A nanobody against a Shewanella acetyltransferase

How can a few loops grip a surface on which greasy side chains lie among charged ones? Covering the hydrocarbon is favorable, but any polar group buried along with it needs a partner to replace the water it loses. That was the problem posed by a largely beta-stranded site on ribosomal protein S18-alanine N-acetyltransferase from an unclassified Shewanella.

The target sequence was: MTRQLTGLSLSDISAMASIAQQLDYPLSETSLQGCFGALYRVSGIRVVDELVGFCICQQIIDEVTLLDICVAPAYQGQGIGCQLLQDSQQAAKQANAVVIMLEVKASNLGAQRLYQKFGFEQTGKRPNYYQTPQGREDAILMDWRID

The starting nanobody was: EVQLVESGGGLVQPGGSLRLSCAASGRTFSDYIMAWFRQAPGQEREFVAGITKRRGSTLYADSVRGRFTNSRDNSKNTLYLQMNSLRAEDTAVYYCAAYDPFSKGPFEDPSQYAYWGQGTLVTVSS

Backbone model:
Amino acid sequence: MTRQLTGLSLSDISAMASIAQQLDYPLSETSLQGCFGALYRVSGIRVVDELVGFCICQQIIDEVTLLDICVAPAYQGQGIGCQLLQDSQQAAKQANAVVIMLEVKASNLGAQRLYQKFGFEQTGKRPNYYQTPQGREDAILMDWRID
Amino acid sequence: EVQLVESGGGLVQPGGSLRLSCAASGRTFSDYIMAWFRQAPGQEREFVAGITKRRGSTLYADSVRGRFTNSRDNSKNTLYLQMNSLRAEDTAVYYCAAYDPFSKGPFEDPSQYAYWGQGTLVTVSS
């Protein structure tokens, strides 16, 4: 399969929202419209013109927040998330960032291991940050220091 | 939750200086991008200055660049705004606010902030 990593635009919002919906990830088209301002970098991977994954970062001066990284369920386990994460790390370096920050559910041990593999380290925890059907769940805060 | 309390406002002559402080309590101060906003009578709240959480890099509104200095001391959970060369148009209530970097809205938009101080009045008058 030929994969193409590209920057995304407002025309990709419906495809991005569809991927989030397939994941039960709370990311609406309205929220996505707010993620294309000057401080954002939005990238995605396409397979034969189909968007199969995306990543949203916000950079404020020299600090990057990785807001969302989503891969369509049918394409998971194929390294697309890794490729999106590595692209975000390279883009941050090229933009003279000093850190990428992210948060992840405490129960999502797979994502935490992936982030650790790519050099992220836990920096803290937000108790009861995520809402779930069973109540609230902690967020694990992780940083990748570039310098 | 974060609780924010501003201090240091007062009456000052044009060309004078004031230093505002914002004491934070509650959740970790170092996890927030901190900002100052101001509101003059009959006006919307406007962004004045922001400061990042790791390096402390600053962004200023054009109207205050070169006159105001934003700084933070994470060991004391305190944000500072040094205001020099004050002008009549700087008269306003000044607020500190905490921005969650994981919000998906513009950090210069006051509607994107969940935590605010009560404000401190700065009056620049002869």
């Amino acid at each position: 399969m030929t994969r193409q990593l590209t920057g995304l635009s407002l025309s990709d919002i419906s495809a991005m929202a569809s991927i989030a919906q397939q994941l039960d990830y709370p990311l609406s088209e309205t929220s996505l419209q707010g993620c294309f301002g000057a401080l954002y970098r939005v990238s995605g991977i396409r397979v034969v013109d189909e968007l199969v994954g995306f990543c949203i970062c916000q950079q404020i001066i020299d600090e990057v927040t990785l807001l969302d990284i989503c891969v369509a369920p049918a394409y998971q386990g194929q390294g697309i998330g890794c490729q999106l994460l590595q692209d975000s790390q390279q883009a941050a370096k090229q933009a003279n960032a000093v850190v990428i920050m992210l948060e992840v559910k405490a129960s999502n041990l797979g994502a935490q291991r992936l982030y650790q593999k790519f050099g992220f380290e836990q920096t803290g925890k937000r108790p009861n940050y995520y809402q779930t059907p069973q109540g609230r769940e902690d967020a694990i805060l992780m940083d990748w220091r570039i310098d | 939750e974060v609780q924010l309390v501003e201090s240091g406002g007062g009456l000052v002559q044009p060309g004078g200086s004031l230093r505002l402080s914002c004491a934070a309590s509650g959740r970790t101060f170092s996890d927030y991008i901190m900002a100052w906003f101001r509101q003059a009578p009959g006006q919307e709240r406007e962004f004045v200055a922001g400061i990042t959480k790791r390096r402390g890099s600053t962004l200023y509104a054009d109207s205050v660049r070169g006159r105001f200095t934003n700084s933070r001391d994470n060991s004391k959970n305190t944000l500072y705004l040094q205001m020099n060369s004050l002008r009549a148009e700087d008269t306003a209530v000044y607020y500190c606010a905490a921005y969650d970097p994981f919000s998906k809205g513009p950090f210069e938009d006051p509607s994107q902030y969940a935590y605010w101080g009560q404000g401190t009045l700065v009056t620049v008058s002869s």

Numbering runs sequentially along each chain, without an antibody scheme, and every substitution was in the binder. All structures and binding effects here are computed, and only experiments could confirm them.

The first step was p.Phe102Lys, replacing a CDR3 ring that lay against target Thr65, Met101, Leu102 and Glu103. It was predicted to be tolerated, and the starting design remained the running best. Lysine found no steady partner, and the salt bridge from binder Asp100 to target Arg126 disappeared. The contacts did not explain why these losses cost so little.

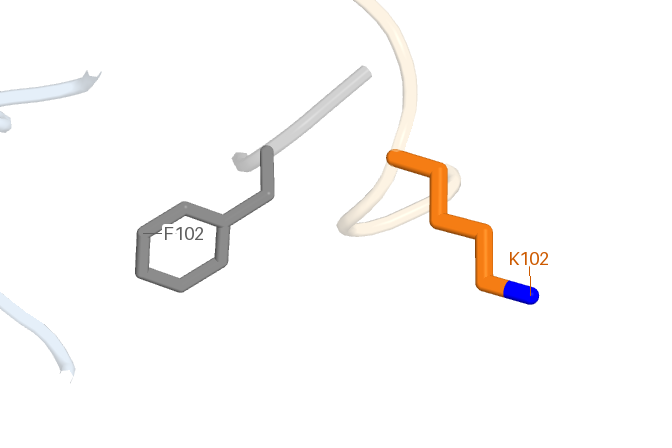
The p.Phe102Lys site, with no target residue near enough to draw, in a scheme of gray for old side chains, orange for new and blue for the target. Each close-up shows one of several predicted models, with close polar atoms joined by dashes; only those that persist from model to model count as bonds in the text.

Next came p.Arg27Leu + p.Tyr99Thr + p.Phe107Gly. Arg27 had no stable contact, Tyr99 touched target Ile60, and Phe107 rested on target Leu39 and Ile60. The variant ranked far worse and could not be placed reliably on the target. Stripping two rings from one hydrophobic patch was a plausible cause, although the three effects could not be separated.

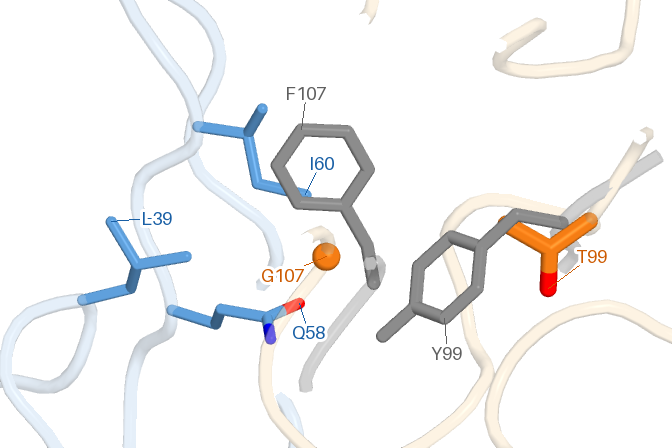
The p.Tyr99Thr and p.Phe107Gly substitutions near target Leu39, Gln58 and Ile60.

In CDR2, p.Lys53Ile changed a residue that leaned on target Met101 and hydrogen-bonded through its backbone to target Glu63. The modelled interface improved, making this the running best. Isoleucine kept both contacts, and binder Asp31 gained a backbone hydrogen bond to target Arg126. A compact, uncharged side chain probably suited the methionine better.

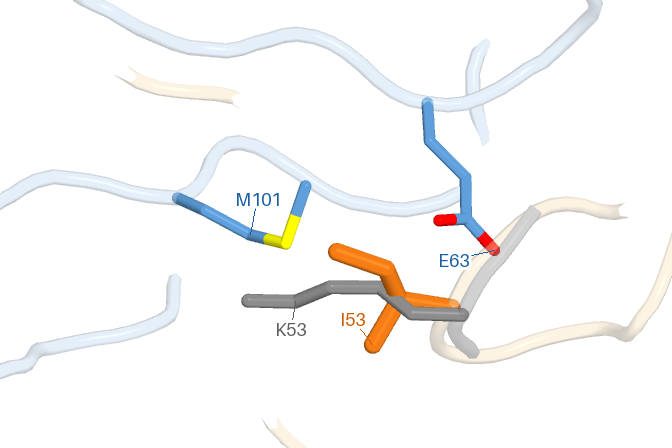
The p.Lys53Ile substitution beside target Glu63 and Met101.

Then p.Asp31Glu lengthened the CDR1 residue that had just bonded to target Arg126. The design scored level with the running best and was not kept. A salt bridge to that arginine replaced the backbone bond, perhaps an even trade.

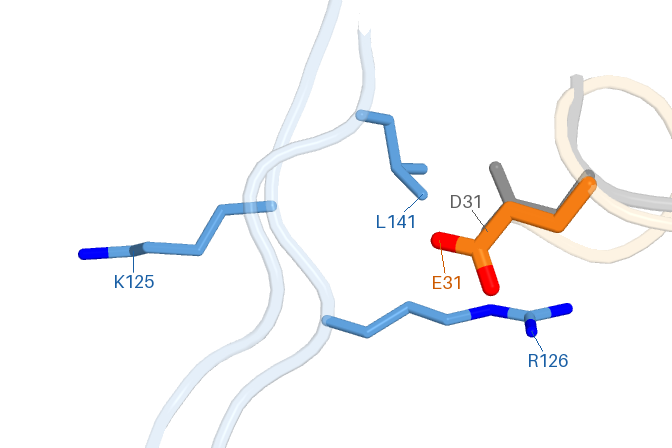
The p.Asp31Glu substitution with target Lys125, Arg126 and Leu141.

The following step combined p.Pro101Ala + p.Phe102Leu + p.Gly105Lys. Pro101 made a backbone hydrogen bond to target Thr65, Phe102 now also reached target Leu67 and Leu141, and Gly105 grazed target Tyr40 and Gln58. The combination was predicted to be severely damaging, with no dependable binding geometry. Losing both a rigid proline and a flexible glycine may have reshaped CDR3, but no single culprit could be named.

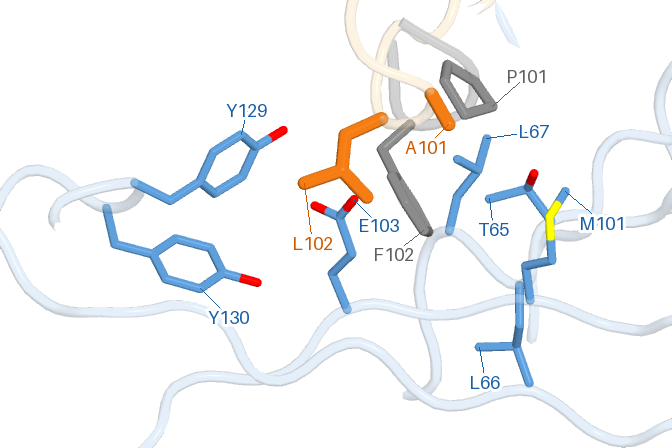
The p.Pro101Ala and p.Phe102Leu substitutions near target Thr65, Leu67, Met101 and Glu103.

With p.Pro101Phe, only the proline bonded to target Thr65 changed. The modelled interface deteriorated sharply. The new ring reached target Met101, but the backbone bond vanished, binder Ile53 lost its packing on that methionine, and binder Ile33 left target Ile60. Proline probably held a loop shape that the bulky replacement disturbed.

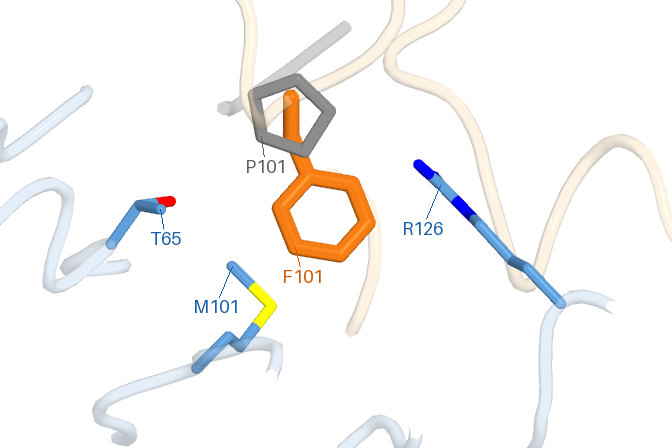
The p.Pro101Phe substitution among target Thr65, Met101 and Arg126.

Further along CDR3, p.Ser111Lys altered a residue with no lasting target contact. The ranking hardly moved, and serine stayed. Lysine found no partner either, as might be expected outside the interface.

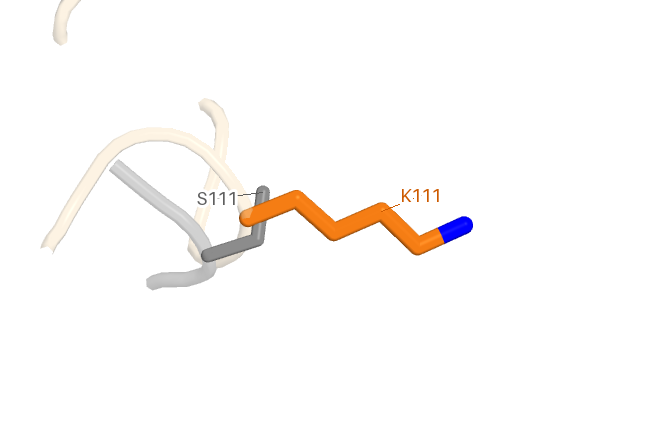
The p.Ser111Lys site, with no target residue close enough to appear.

Then p.Phe107Asn replaced the ring resting on target Leu39 and Ile60. This variant scored below the running best. Asparagine still touched Ile60 but lost Leu39, suggesting that a small polar amide was a poor cover for these hydrophobic side chains.

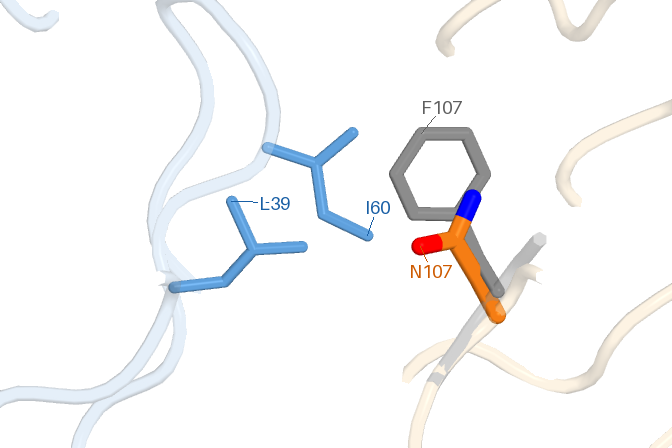
The p.Phe107Asn substitution facing target Leu39 and Ile60.

Back in CDR2, p.Ser57Tyr enlarged a residue that touched target Ile61 and hydrogen-bonded to target Asp62. It ranked worse. Tyrosine kept the Ile61 contact but lost the hydrogen bond, presumably because its hydroxyl sat too far from the backbone to take over from serine's.

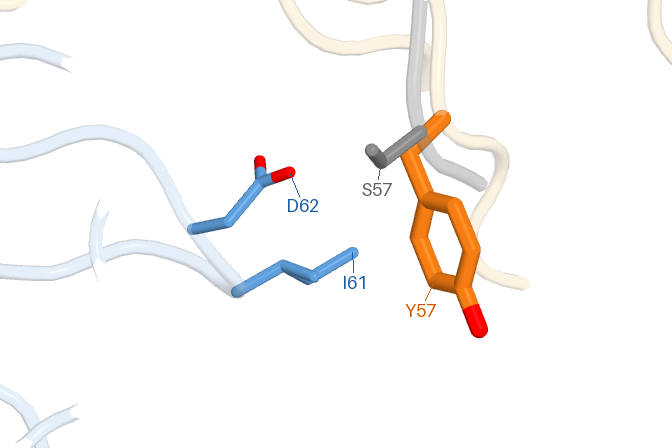
The p.Ser57Tyr substitution next to target Ile61 and Asp62.

Three charged residues changed in p.Arg55Tyr + p.Asp100Gly + p.Lys104Gln. Arg55 touched target Val98 and bonded through its backbone to target Glu63, while Asp100 paired with target Arg126. Lys104 contacted target Leu27, Cys35 and Tyr40 and paired with target Asp68. The design scored far below the running best, and its placement was uncertain. Removing two salt bridges at once may have been responsible.

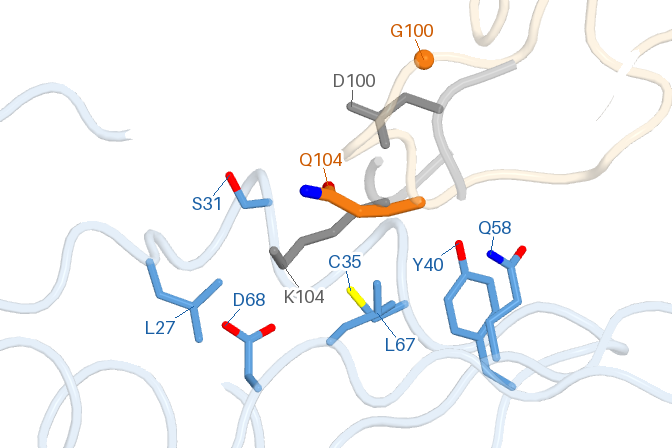
The p.Asp100Gly and p.Lys104Gln substitutions, overlaid on the earlier pose, near target Leu27, Cys35, Tyr40 and Asp68.

Another step introduced p.Arg54Ile + p.Arg55Asp + p.Phe102Glu. Besides the Arg55 and Phe102 contacts already described, this involved Arg54, which lay along target Glu63, Val99 and Met101 and formed a salt bridge with target Asp143. The variant ranked far worse, again without a credible pose. Removing two positive charges and adding two negative ones probably clashed with the acidic groups here, though no substitution was isolated.

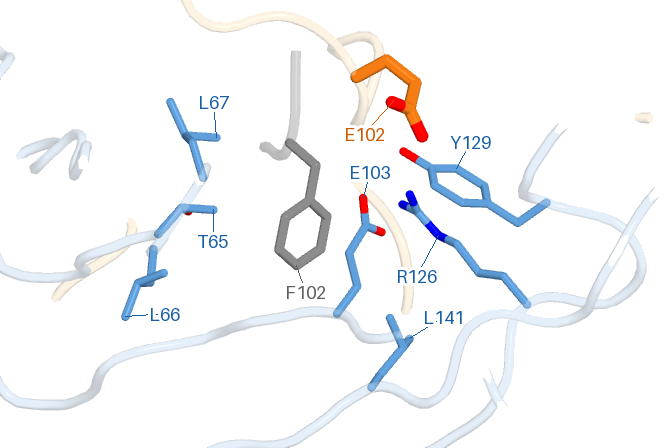
The p.Phe102Glu substitution, overlaid on the earlier pose, near target Thr65, Leu67, Glu103 and Arg126.

Then p.Gly56Ser added a side chain where glycine only brushed target Glu63. It was predicted to be tolerated but was not carried forward. Serine stayed just as peripheral, apparently with little to grip.

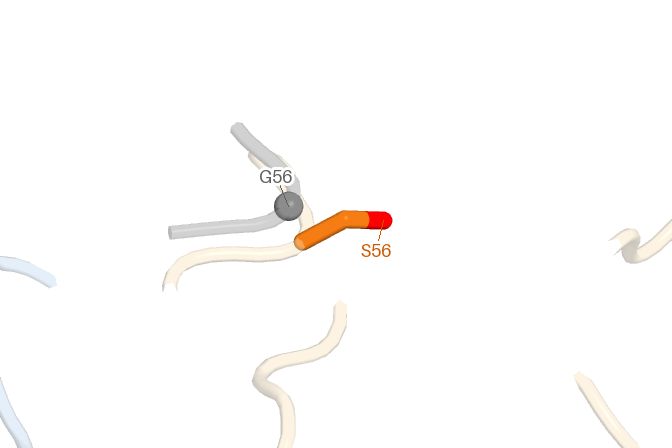
The p.Gly56Ser site, with no target residue within drawing distance.

Nearby, p.Leu59Phe replaced a leucine that sat against target Ile61. This was predicted to be advantageous, and it became the running best. Phenylalanine spanned both Ile60 and Ile61 of the target, so the likely benefit was broader coverage of a hydrophobic surface.

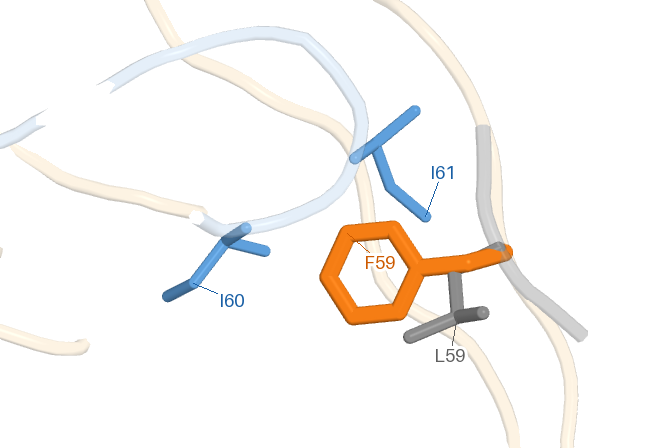
The p.Leu59Phe substitution against target Ile60 and Ile61.

On that background came p.Asp31Glu + p.Tyr99Leu + p.Lys104Arg. Asp31 now only skimmed target Arg126, Tyr99 hydrogen-bonded to target Gln58, and Lys104 retained the partners described earlier. The modelled interface improved, and all three entered the running best. Glu31 remained marginal, and Leu99 had no steady contact. Arg104 kept the Asp68 salt bridge and Tyr40 backbone bond while trading Leu27 and Cys35 for target Leu67. Binder Ser103 and Gly105 gained backbone bonds to target Gln58 and Tyr40, respectively. CDR3 may have settled more snugly, but the credit belonged to the set.

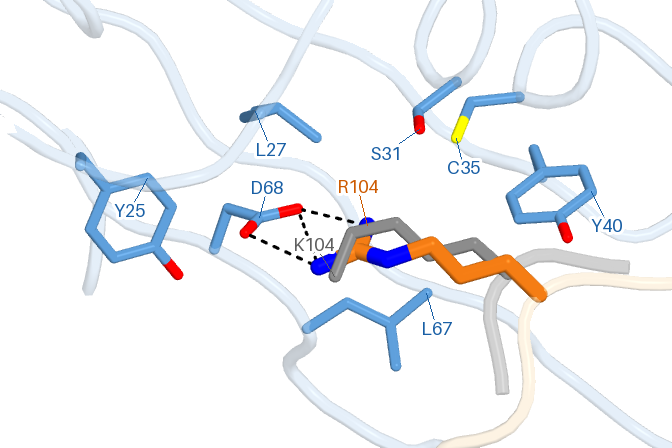
The p.Lys104Arg substitution among target Leu27, Cys35, Tyr40, Leu67 and Asp68.

In CDR1, p.Arg27Asn changed a residue that was just within reach of target Thr123. The ranking was essentially unchanged, so arginine stayed. Asparagine made no lasting contact, suggesting that the position contributed little.

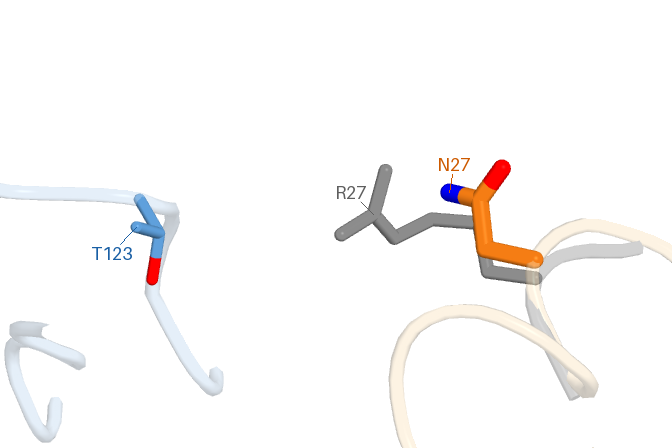
The p.Arg27Asn substitution near target Thr123.

The overall best carried p.Asp31Glu + p.Lys53Ile + p.Leu59Phe + p.Tyr99Leu + p.Lys104Arg. It ranked far better than the start, with a confidently predicted interface.

Its sequence was: EVQLVESGGGLVQPGGSLRLSCAASGRTFSEYIMAWFRQAPGQEREFVAGITIRRGSTFYADSVRGRFTNSRDNSKNTLYLQMNSLRAEDTAVYYCAALDPFSRGPFEDPSQYAYWGQGTLVTVSS

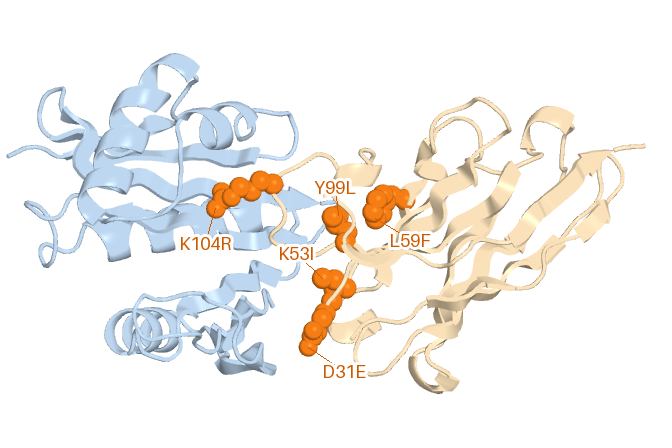
The final complex, with the target pale blue, the binder pale orange and the side chains that differ from the start as orange spheres.

What, then, did this target want? The predictions favored hydrophobic cover from the binder: isoleucine at 53 against target Met101, and phenylalanines at 59 and 107 over target Leu39, Ile60 and Ile61. They also favored a small hydrogen-bonding serine at 57 for target Asp62 and proline at 101. Binder Phe102 made extensive contacts, yet lysine was tolerated there.

The best model also had backbone bonds from CDR2 to target Glu63 and from CDR3 to target Tyr40, Gln58 and Thr65. Binder Arg54, Asp100 and Arg104 paired with target Asp143, Arg126 and Asp68, respectively, although none was substituted alone. The predictions argued against aromatic bulk at 57 or 101, a small polar residue at 107, and removing several complementary charges together.